The target is a HicB-like antitoxin domain-containing protein from Secundilactobacillus.

Target sequence: MQRVVYPAIFDPTAVINHIQVTVPDVPSVKVLGTNNADAVSKASDAIGKALAKTTEVPVPSAPFELTVEAGQSINFIVLDLDEYRESAN

Starting antibody Fv, numbered sequentially along each chain: VH: EVQLQQSGAELARPGASVKLSCKASGYTSTRYLMQWVKQRPGQGLEWIGAIKPDTGLTRYIQNFKGKATLTADKSSSTAYMQLSSLASEDSAVYYCARSDPRYFAMAMVYWGQGTSVTVSS VL: DIVMTQSPASLSMAIGEKVTIRCITSTDVQGILNWYQQKPGEPPKLLISEFNERAPGVPSRFSSSGYGTDFVFTIENMLSEDVADYYCLQHGSIPLTFGGGTKLEIK

The predicted pose of the binder on its target:
Amino acid sequence: MQRVVYPAIFDPTAVINHIQVTVPDVPSVKVLGTNNADAVSKASDAIGKALAKTTEVPVPSAPFELTVEAGQSINFIVLDLDEYRESAN
Amino acid sequence: EVQLQQSGAELARPGASVKLSCKASGYTSTRYLMQWVKQRPGQGLEWIGAIKPDTGLTRYIQNFKGKATLTADKSSSTAYMQLSSLASEDSAVYYCARSDPRYFAMAMVYWGQGTSVTVSS
Amino acid sequence: DIVMTQSPASLSMAIGEKVTIRCITSTDVQGILNWYQQKPGEPPKLLISEFNERAPGVPSRFSSSGYGTDFVFTIENMLSEDVADYYCLQHGSIPLTFGGGTKLEIK
């Protein structure tokens, strides 16, 4: 199992009735969830798909390296990357 | 496999400074934080701070601002901690620690063997 | 700073008994909490990483549970080799803070 953990920026102010999630260490990931659980699930899936074909994963940022605007928060997304590599084959 | 090799024991007088080193070997990257932890004899663990070698960015717990200075030499994969104005409470074992991509950035997965600092009054 | 309240401070257990150590955080750390074992003269060793994940090579008798502020570390069937100091660590927020530690002894 290759488990990865990335910080994600949750922004409930960017799109009405949605939580926008961006992942600074995986810039291609930008998703919209309808609640926290949905946002986490969509972010996890997007990270997994984005990294599925990479041999070397990005080094996760520490929270203090991130810029967090008013109204935003940091949540930590954990996933098993091997699930996405098996599917990608 | 990553290994962290710390410099040898230090004996110092009150008011002196010492500079400890921590050399990473195996797969190394300047993007991993190097963190430092203090442990006085018979006491618990106390986080000192961290440095990101590629940017030079540092963070310290308040107690160690002005006491500890973290630096890194990217070309030698070596991080340094200088302790200034040494006093008896600075007598401790000091560890360096680093994470791994499978863990969160500050997870302290790999640990050096520790460097003993003794301040004799 | 996040205050880590680790209990008990010391514990004497017979071989084969279940060890339980608790760590309470003053604010929500989500799953970003680790458990370490430290034997005399050695650096700490990671046993349980964030989100209660056992580190590679760590025996299955070690486990943990919890999320947010209330965490429990367990050793099933204590062995003499488990005599050590144990620490929790939160690493989601600067400064990183350790629990006060638990000294585990035989008997």
């Amino acid at each position: 199992m290759q488990r990865v953990v990335y910080p994600a920026i949750f922004d409930p102010t960017a799109v009405i009735n949605h939580i926008q999630v961006t992942v600074p260490d995986v810039p291609s990931v930008k998703v919209l969830g309808t609640n926290n659980a949905d946002a986490v699930s969509k972010a996890s899936d997007a990270i997994g798909k984005a990294l599925a074909k990479t041999t070397e994963v990005p080094v996760p940022s520490a929270p203090f390296e991130l810029t967090v605007e008013a109204g935003q928060s940091i949540n930590f997304i954990v996933l098993d990357l091997d699930e996405y590599r098996e599917s990608a084959n | 496999e990553v290994q962290l090799q710390q410099s040898g024991a230090e004996l110092a007088r009150p008011g002196a400074s010492v500079k400890l080193s921590c050399k990473a070997s195996g797969y190394t990257s300047t993007r991993y934080l190097m963190q430092w932890v203090k442990q006085r004899p018979g006491q618990g663990l106390e986080w000192i701070g961290a440095i990101k070698p590629d940017t030079g960015l540092t963070r310290y717990i308040q107690n160690f601002k002005g006491k500890a200075t973290l630096t890194a030499d990217k070309s030698s994969s070596t991080a340094y901690m200088q302790l200034s104005s040494l006093a008896s409470e600075d007598s401790a074992v000091y560890y360096c620690a680093r994470s791994d991509p499978r863990y969160f950035a500050m997870a302290m997965v790999y640990w050096g063997q520790g460097t003993s600092v003794t301040v004799s009054s | 700073d996040i205050v880590m309240t680790q209990s008990p401070a010391s514990l004497s257990m017979a071989i084969g008994e279940k060890v339980t150590i608790r760590c309470i955080t003053s604010t929500d750390v989500q799953g970003i909490l680790n458990w370490y074992q430290q034997k005399p003269g050695e650096p700490p060793k990671l046993l349980i990483s964030e989100f209660n994940e056992r580190a590679p090579g760590v025996p299955s008798r070690f486990s943990s549970s919890g999320y947010g502020t209330d965490f429990v570390f367990t050793i099933e069937n204590m062995l003499s080799e488990d005599v050590a100091d144990y620490y929790c660590l939160q690493h989601g927020s600067i400064p990183l803070t350790f629990g006060g530690g638990t000294k585990l002894e035989i008997k």

All structures here were computed, and each mutation's effect was inferred from those predictions rather than measured.

The first mutation was VH Arg102Tyr, in CDR-H3, where the arginine only grazed the target's Arg3 and Val4. The variant behaved in the prediction like the starting design, which remained the template. The tyrosine hydrogen-bonded to the target's Gln2 and packed against Gln2, Val4 and Val57. However, the salt bridge from VL Glu50 to Arg3 disappeared, perhaps offsetting the gain.

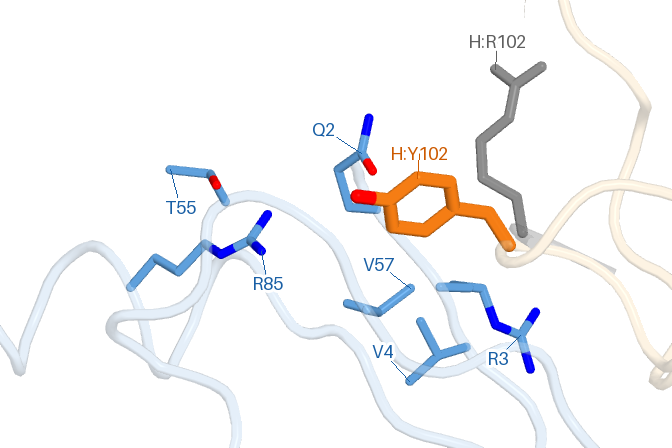
VH Arg102Tyr near Gln2, Arg3, Val4 and Val57, with the old side chain in gray, the new one in orange and target residues in blue. Here and below, any dashes link polar atoms that lie close in one sampled model; the description keeps to bonds found in a majority of the models.

VH Ala105Phe enlarged a CDR-H3 residue that sat against the target's Pro60 and Ala62. The predicted call was reduced binding. The phenylalanine lay against Phe76 instead, and the antibody shifted, making new contacts elsewhere but losing those of VH Arg31 and Tyr32 with Val59. The original spot probably had no room for a ring.

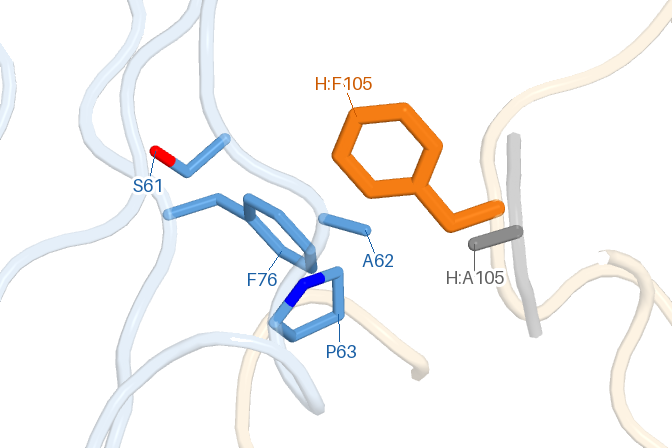
VH Ala105Phe with the target's Ser61, Ala62, Pro63 and Phe76, the old binder laid onto the new pose.

Next door, VH Phe104Val shrank a side chain that lay across the target's Val5, Pro7, Pro63 and Phe76. For computed binding, the result was parity with the template. Valine kept Val5 and Phe76 but no longer reached the prolines, suggesting that a smaller hydrophobic group covers the essential part of this patch.

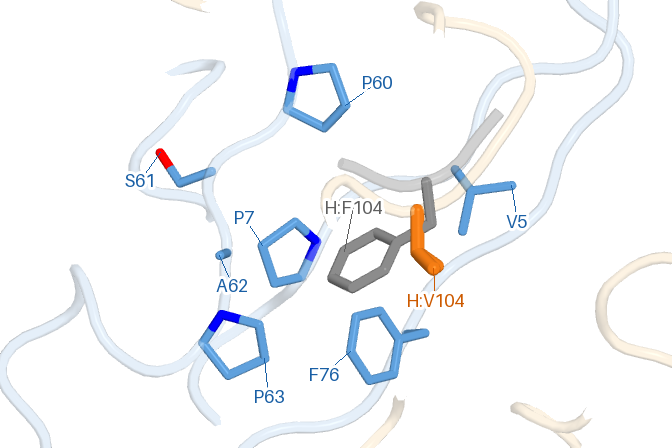
VH Phe104Val among the target's Val5, Pro7, Pro63 and Phe76.

VH Pro101Asp replaced a CDR-H3 proline in light contact with the target's Arg3, Val4 and Val57. This variant was modelled as a compromised binder. It had no reliable placement on the target, so its contacts could not be read. A negative charge may be unwelcome beside these valines.

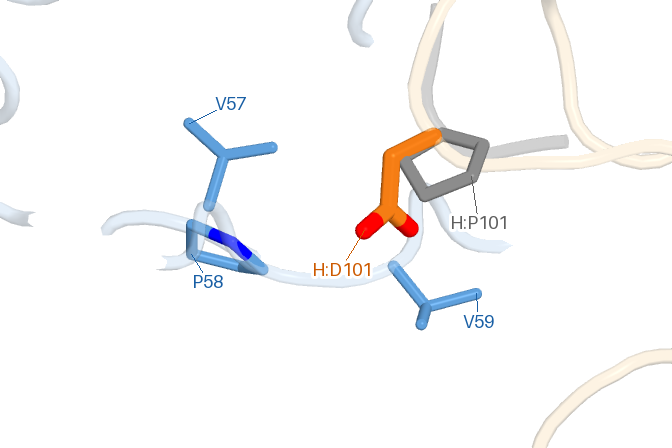
VH Pro101Asp near the target's Val57, Pro58 and Val59, the variant laid onto the earlier design's pose.

In the same loop, VH Tyr103Leu changed a residue that just brushed the target's Arg3 and Pro60. Binding was predicted to weaken. Leucine found no consistent partner, the pose moved, and VH Phe104 and Ala105 lost Pro63 and Ala62, respectively. The tyrosine may help shape CDR-H3 despite touching little itself.

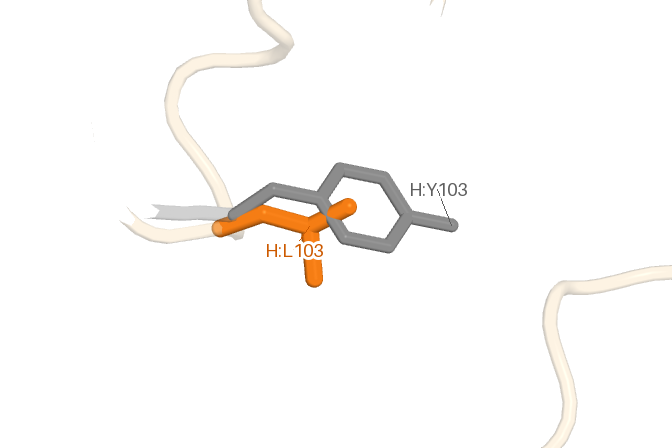
VH Tyr103Leu, the old binder laid onto the new pose, with no target residue close enough to be drawn.

VL Ile94Val trimmed a CDR-L3 side chain resting on the target's Phe64. The computed result was a gain, and this variant became the template. Valine still rested on Phe64, so the contacts do not explain the improvement. The shorter side chain may simply fit better against the ring.

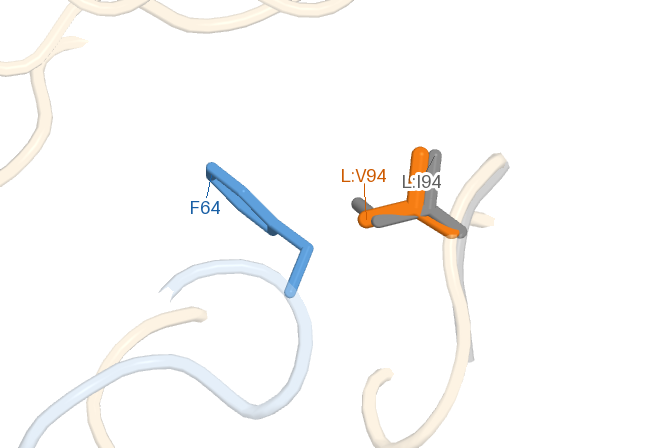
VL Ile94Val beside the target's Phe64.

VH Arg102Tyr was then tried on this template, where the arginine only skimmed the target's Arg3. The variant came out as an equivalent binder in the prediction and was not kept. Tyrosine again met Gln2, Val4 and Val57, this time without the hydrogen bond. Added contact alone was apparently not enough.

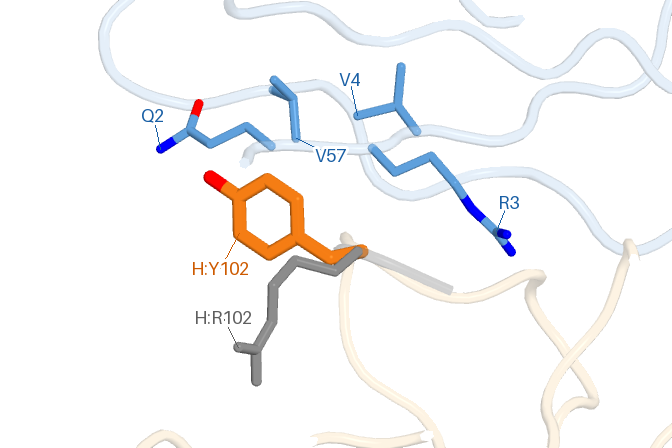
VH Arg102Tyr with the target's Gln2, Arg3, Val4 and Val57.

In CDR-H1, VH Tyr32Gly removed a side chain that leaned on the target's Val59. The prediction was reduced binding. Glycine hardly reached the valine, while VL Glu50 lost Val5 and VL Phe51 lost Phe76. Val59 seems to need some nonpolar cover from this position.

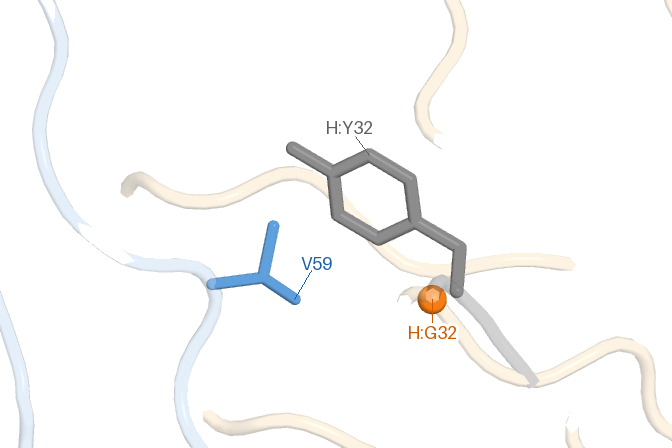
VH Tyr32Gly beside the target's Val59.

Nearby, VH Ser29Gly altered a CDR-H1 residue with no regular target contact. Modelled binding stayed level with the template. Glycine made no lasting contact either, so the serine side chain probably contributed little.

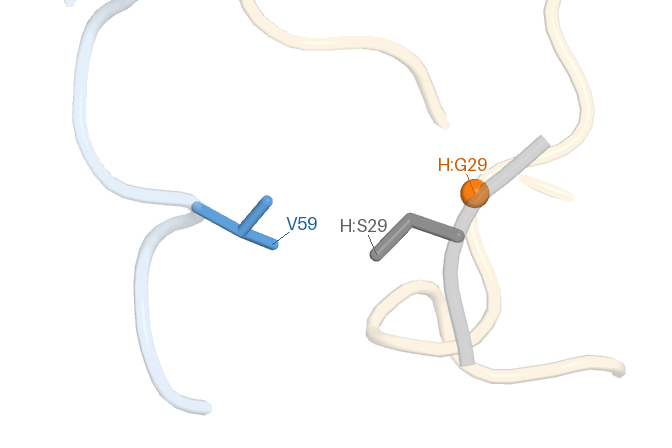
VH Ser29Gly, with the target's Val59.

VH Tyr32Leu put an aliphatic side chain in place of the ring against the target's Val59. The variant was predicted to be an improved binder and became the template, carrying VL Val94 with it. Leucine kept the Val59 contact. It plausibly offered the hydrophobic surface that glycine lacked, in a shape better matched to the valine than tyrosine's flat ring.

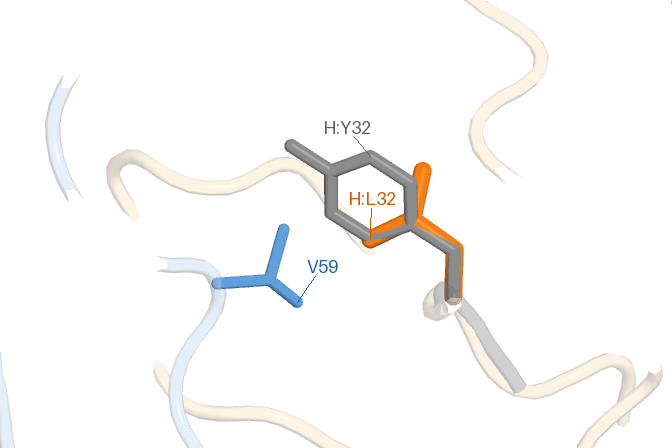
VH Tyr32Leu against the target's Val59.

VL Phe51Ala cut back a CDR-L2 ring that lay on the target's Phe76 and Val78. The computed verdict was weaker binding. Alanine no longer held either residue, and both the VL Glu50 salt bridge to Arg3 and the VL Gln30 hydrogen bond to the Ile74 backbone were lost. The ring likely anchored VL on these hydrophobic strand residues.

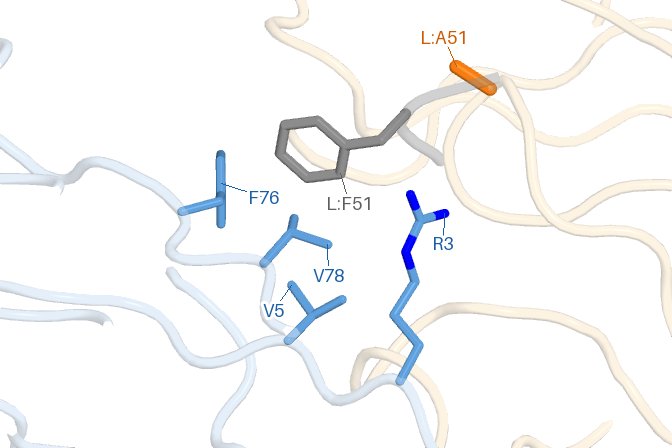
VL Phe51Ala with the target's Arg3, Val5, Phe76 and Val78.

VL Ser49Gly changed a framework serine that hydrogen-bonded to the target's Arg3. The result was a large loss in predicted binding. The bond vanished, and although some contacts formed elsewhere, VH Arg31 and Leu32 let go of Val59 and VH Phe104 lost Val5. Such distant effects suggest that more than the hydrogen bond was involved, with glycine perhaps loosening the approach to CDR-L2.

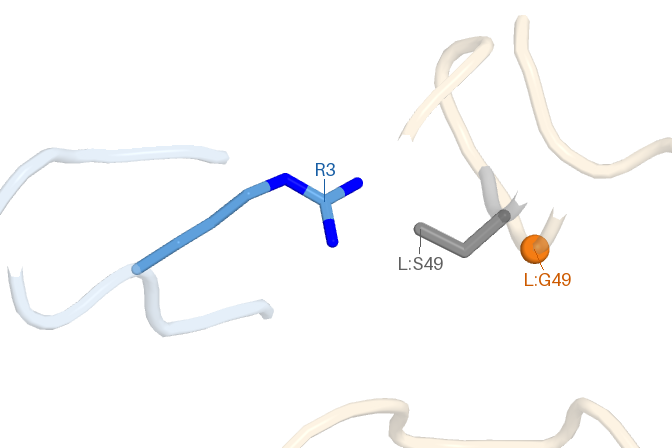
VL Ser49Gly beside the target's Arg3.

VH Pro101His returned to the CDR-H3 proline, which now lightly touched the target's Val59 and Pro60. The variant was modelled as equivalent to the template and was set aside. Histidine packed against Val57. Proline was evidently not essential, which hints that the earlier trouble came from aspartate itself.

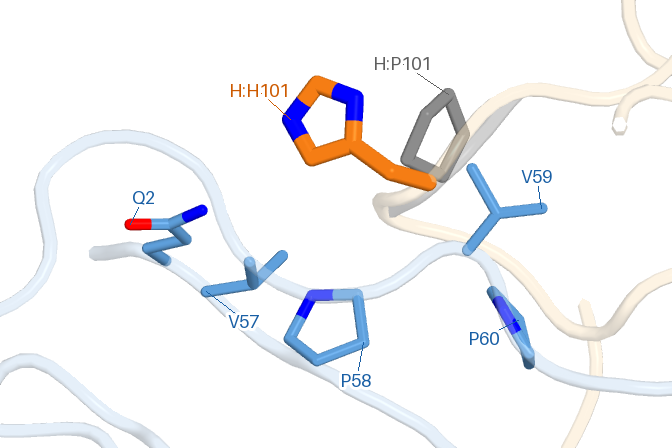
VH Pro101His near the target's Val57, Val59 and Pro60.

VH Leu33Val shortened a CDR-H1 residue sitting on the target's Phe64. The predicted call was essentially no change. Valine kept that contact, and VH Met106 picked up Pro63. Either aliphatic side chain seemed adequate on this side of the ring.

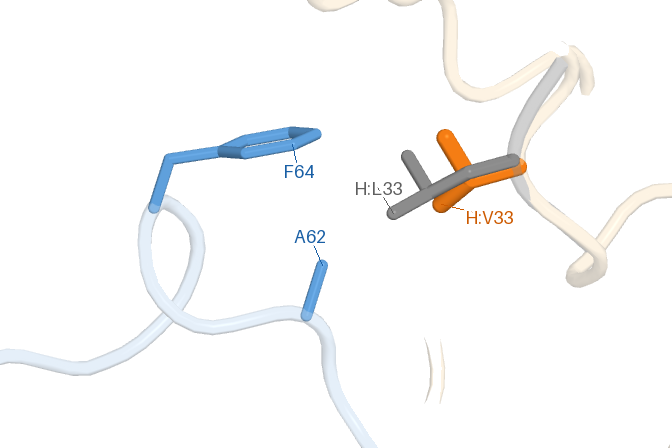
VH Leu33Val with the target's Ala62 and Phe64.

VH Arg102Tyr was tried again, now alongside VH Leu32 and VL Val94, with the arginine only glancing off the target's Arg3 and Val4. Computed binding showed a gain, and the variant became the template. Tyrosine packed on Gln2, Val4 and Val57, and VH Phe104 added Pro60. An uncharged ring plausibly suits this patch better than a positive charge beside Arg3. Yet similar packing had brought no benefit before, so the gain may depend on the surrounding sequence.

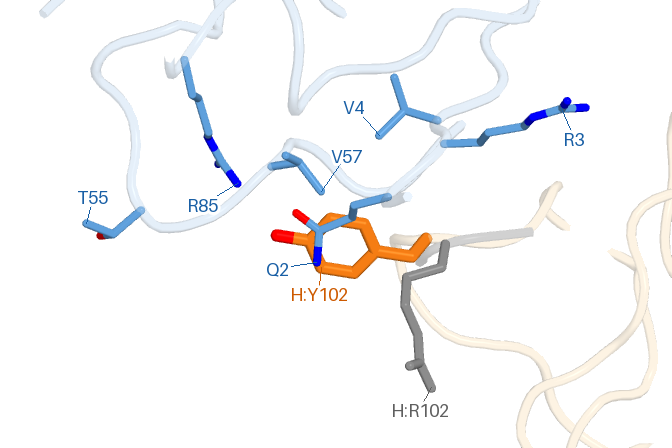
VH Arg102Tyr on the template carrying VH Leu32, with the target's Gln2, Arg3, Val4 and Val57.

VH Leu32Phe swapped the leucine on the target's Val59 for an aromatic ring. The prediction was a severely compromised binder. Phenylalanine still touched Val59, but VH Pro101 lost that residue and VH Phe104 lost Pro60, while VH Ala105 gained Pro60 and Ser61. The ring may have disturbed the packing of CDR-H3, consistent with leucine also outperforming tyrosine here.

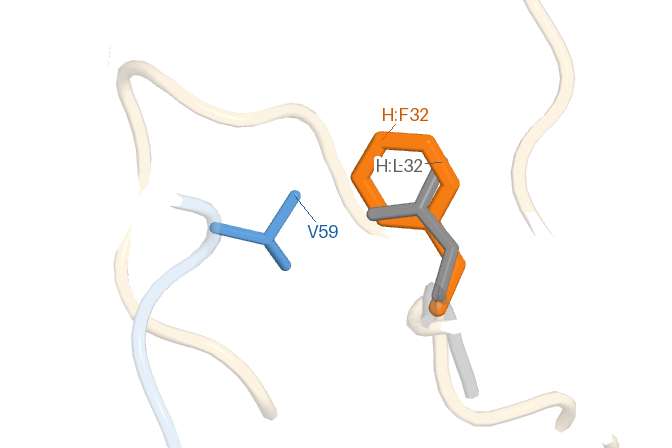
VH Leu32Phe against the target's Val59.

In CDR-L3, VL Gly92Phe added a side chain where glycine only just approached the target's Pro63 and Phe76. Binding was predicted to fall sharply. The new ring reached Phe76, but VH Phe104 lost Val5, Pro7 and Pro60. The two phenylalanines probably competed for the same space.

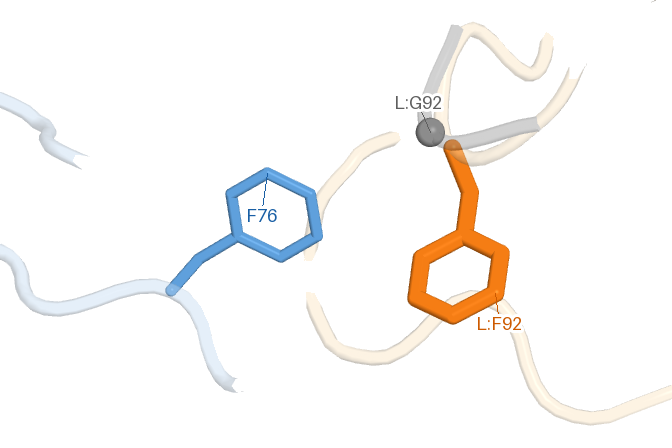
VL Gly92Phe beside the target's Phe76.

The best design overall combined VL Ile94Val, VH Tyr32Leu and VH Arg102Tyr. It was predicted to bind far better than the starting antibody, with a confidently modelled interface.

Final sequence: VH: EVQLQQSGAELARPGASVKLSCKASGYTSTRLLMQWVKQRPGQGLEWIGAIKPDTGLTRYIQNFKGKATLTADKSSSTAYMQLSSLASEDSAVYYCARSDPYYFAMAMVYWGQGTSVTVSS VL: DIVMTQSPASLSMAIGEKVTIRCITSTDVQGILNWYQQKPGEPPKLLISEFNERAPGVPSRFSSSGYGTDFVFTIENMLSEDVADYYCLQHGSVPLTFGGGTKLEIK

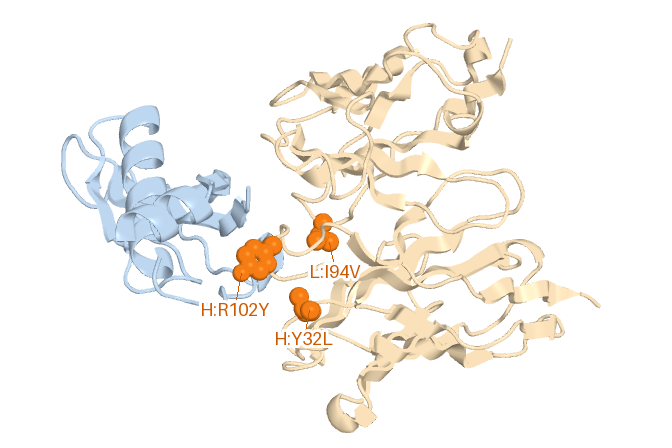
The final complex, with the target in pale blue, the binder in pale orange and side chains that differ from the start as orange spheres.

For this target, the predictions favor closely fitted hydrophobic packing. The strand surface formed by the target's Val5, Phe76 and Val78 wants an aromatic ring at VL 51. VH 104 covers Val5, Phe76 and the neighboring prolines with phenylalanine, although valine was tolerated. The target's Phe64 suits aliphatic partners, with valine preferred at VL 94 and leucine or valine at VH 33. Val59 is best met by leucine at VH 32, and tyrosine at VH 102 can usefully cover Gln2, Val4 and Val57 in the final background.

Polar contacts complete the final model. VH Lys52 forms a salt bridge with the target's Glu65, VL Glu53 forms another with Arg3, and VL Gln30 hydrogen-bonds to the backbone of Ile74 and Phe76, though none of these binder positions was varied. The predictions also favor keeping VH Tyr103 and VL Ser49, even though neither makes a firm target contact in that model. They argue against bulky rings at VH 105 and VL 92, glycine or aromatics at VH 32, and aspartate at VH 101.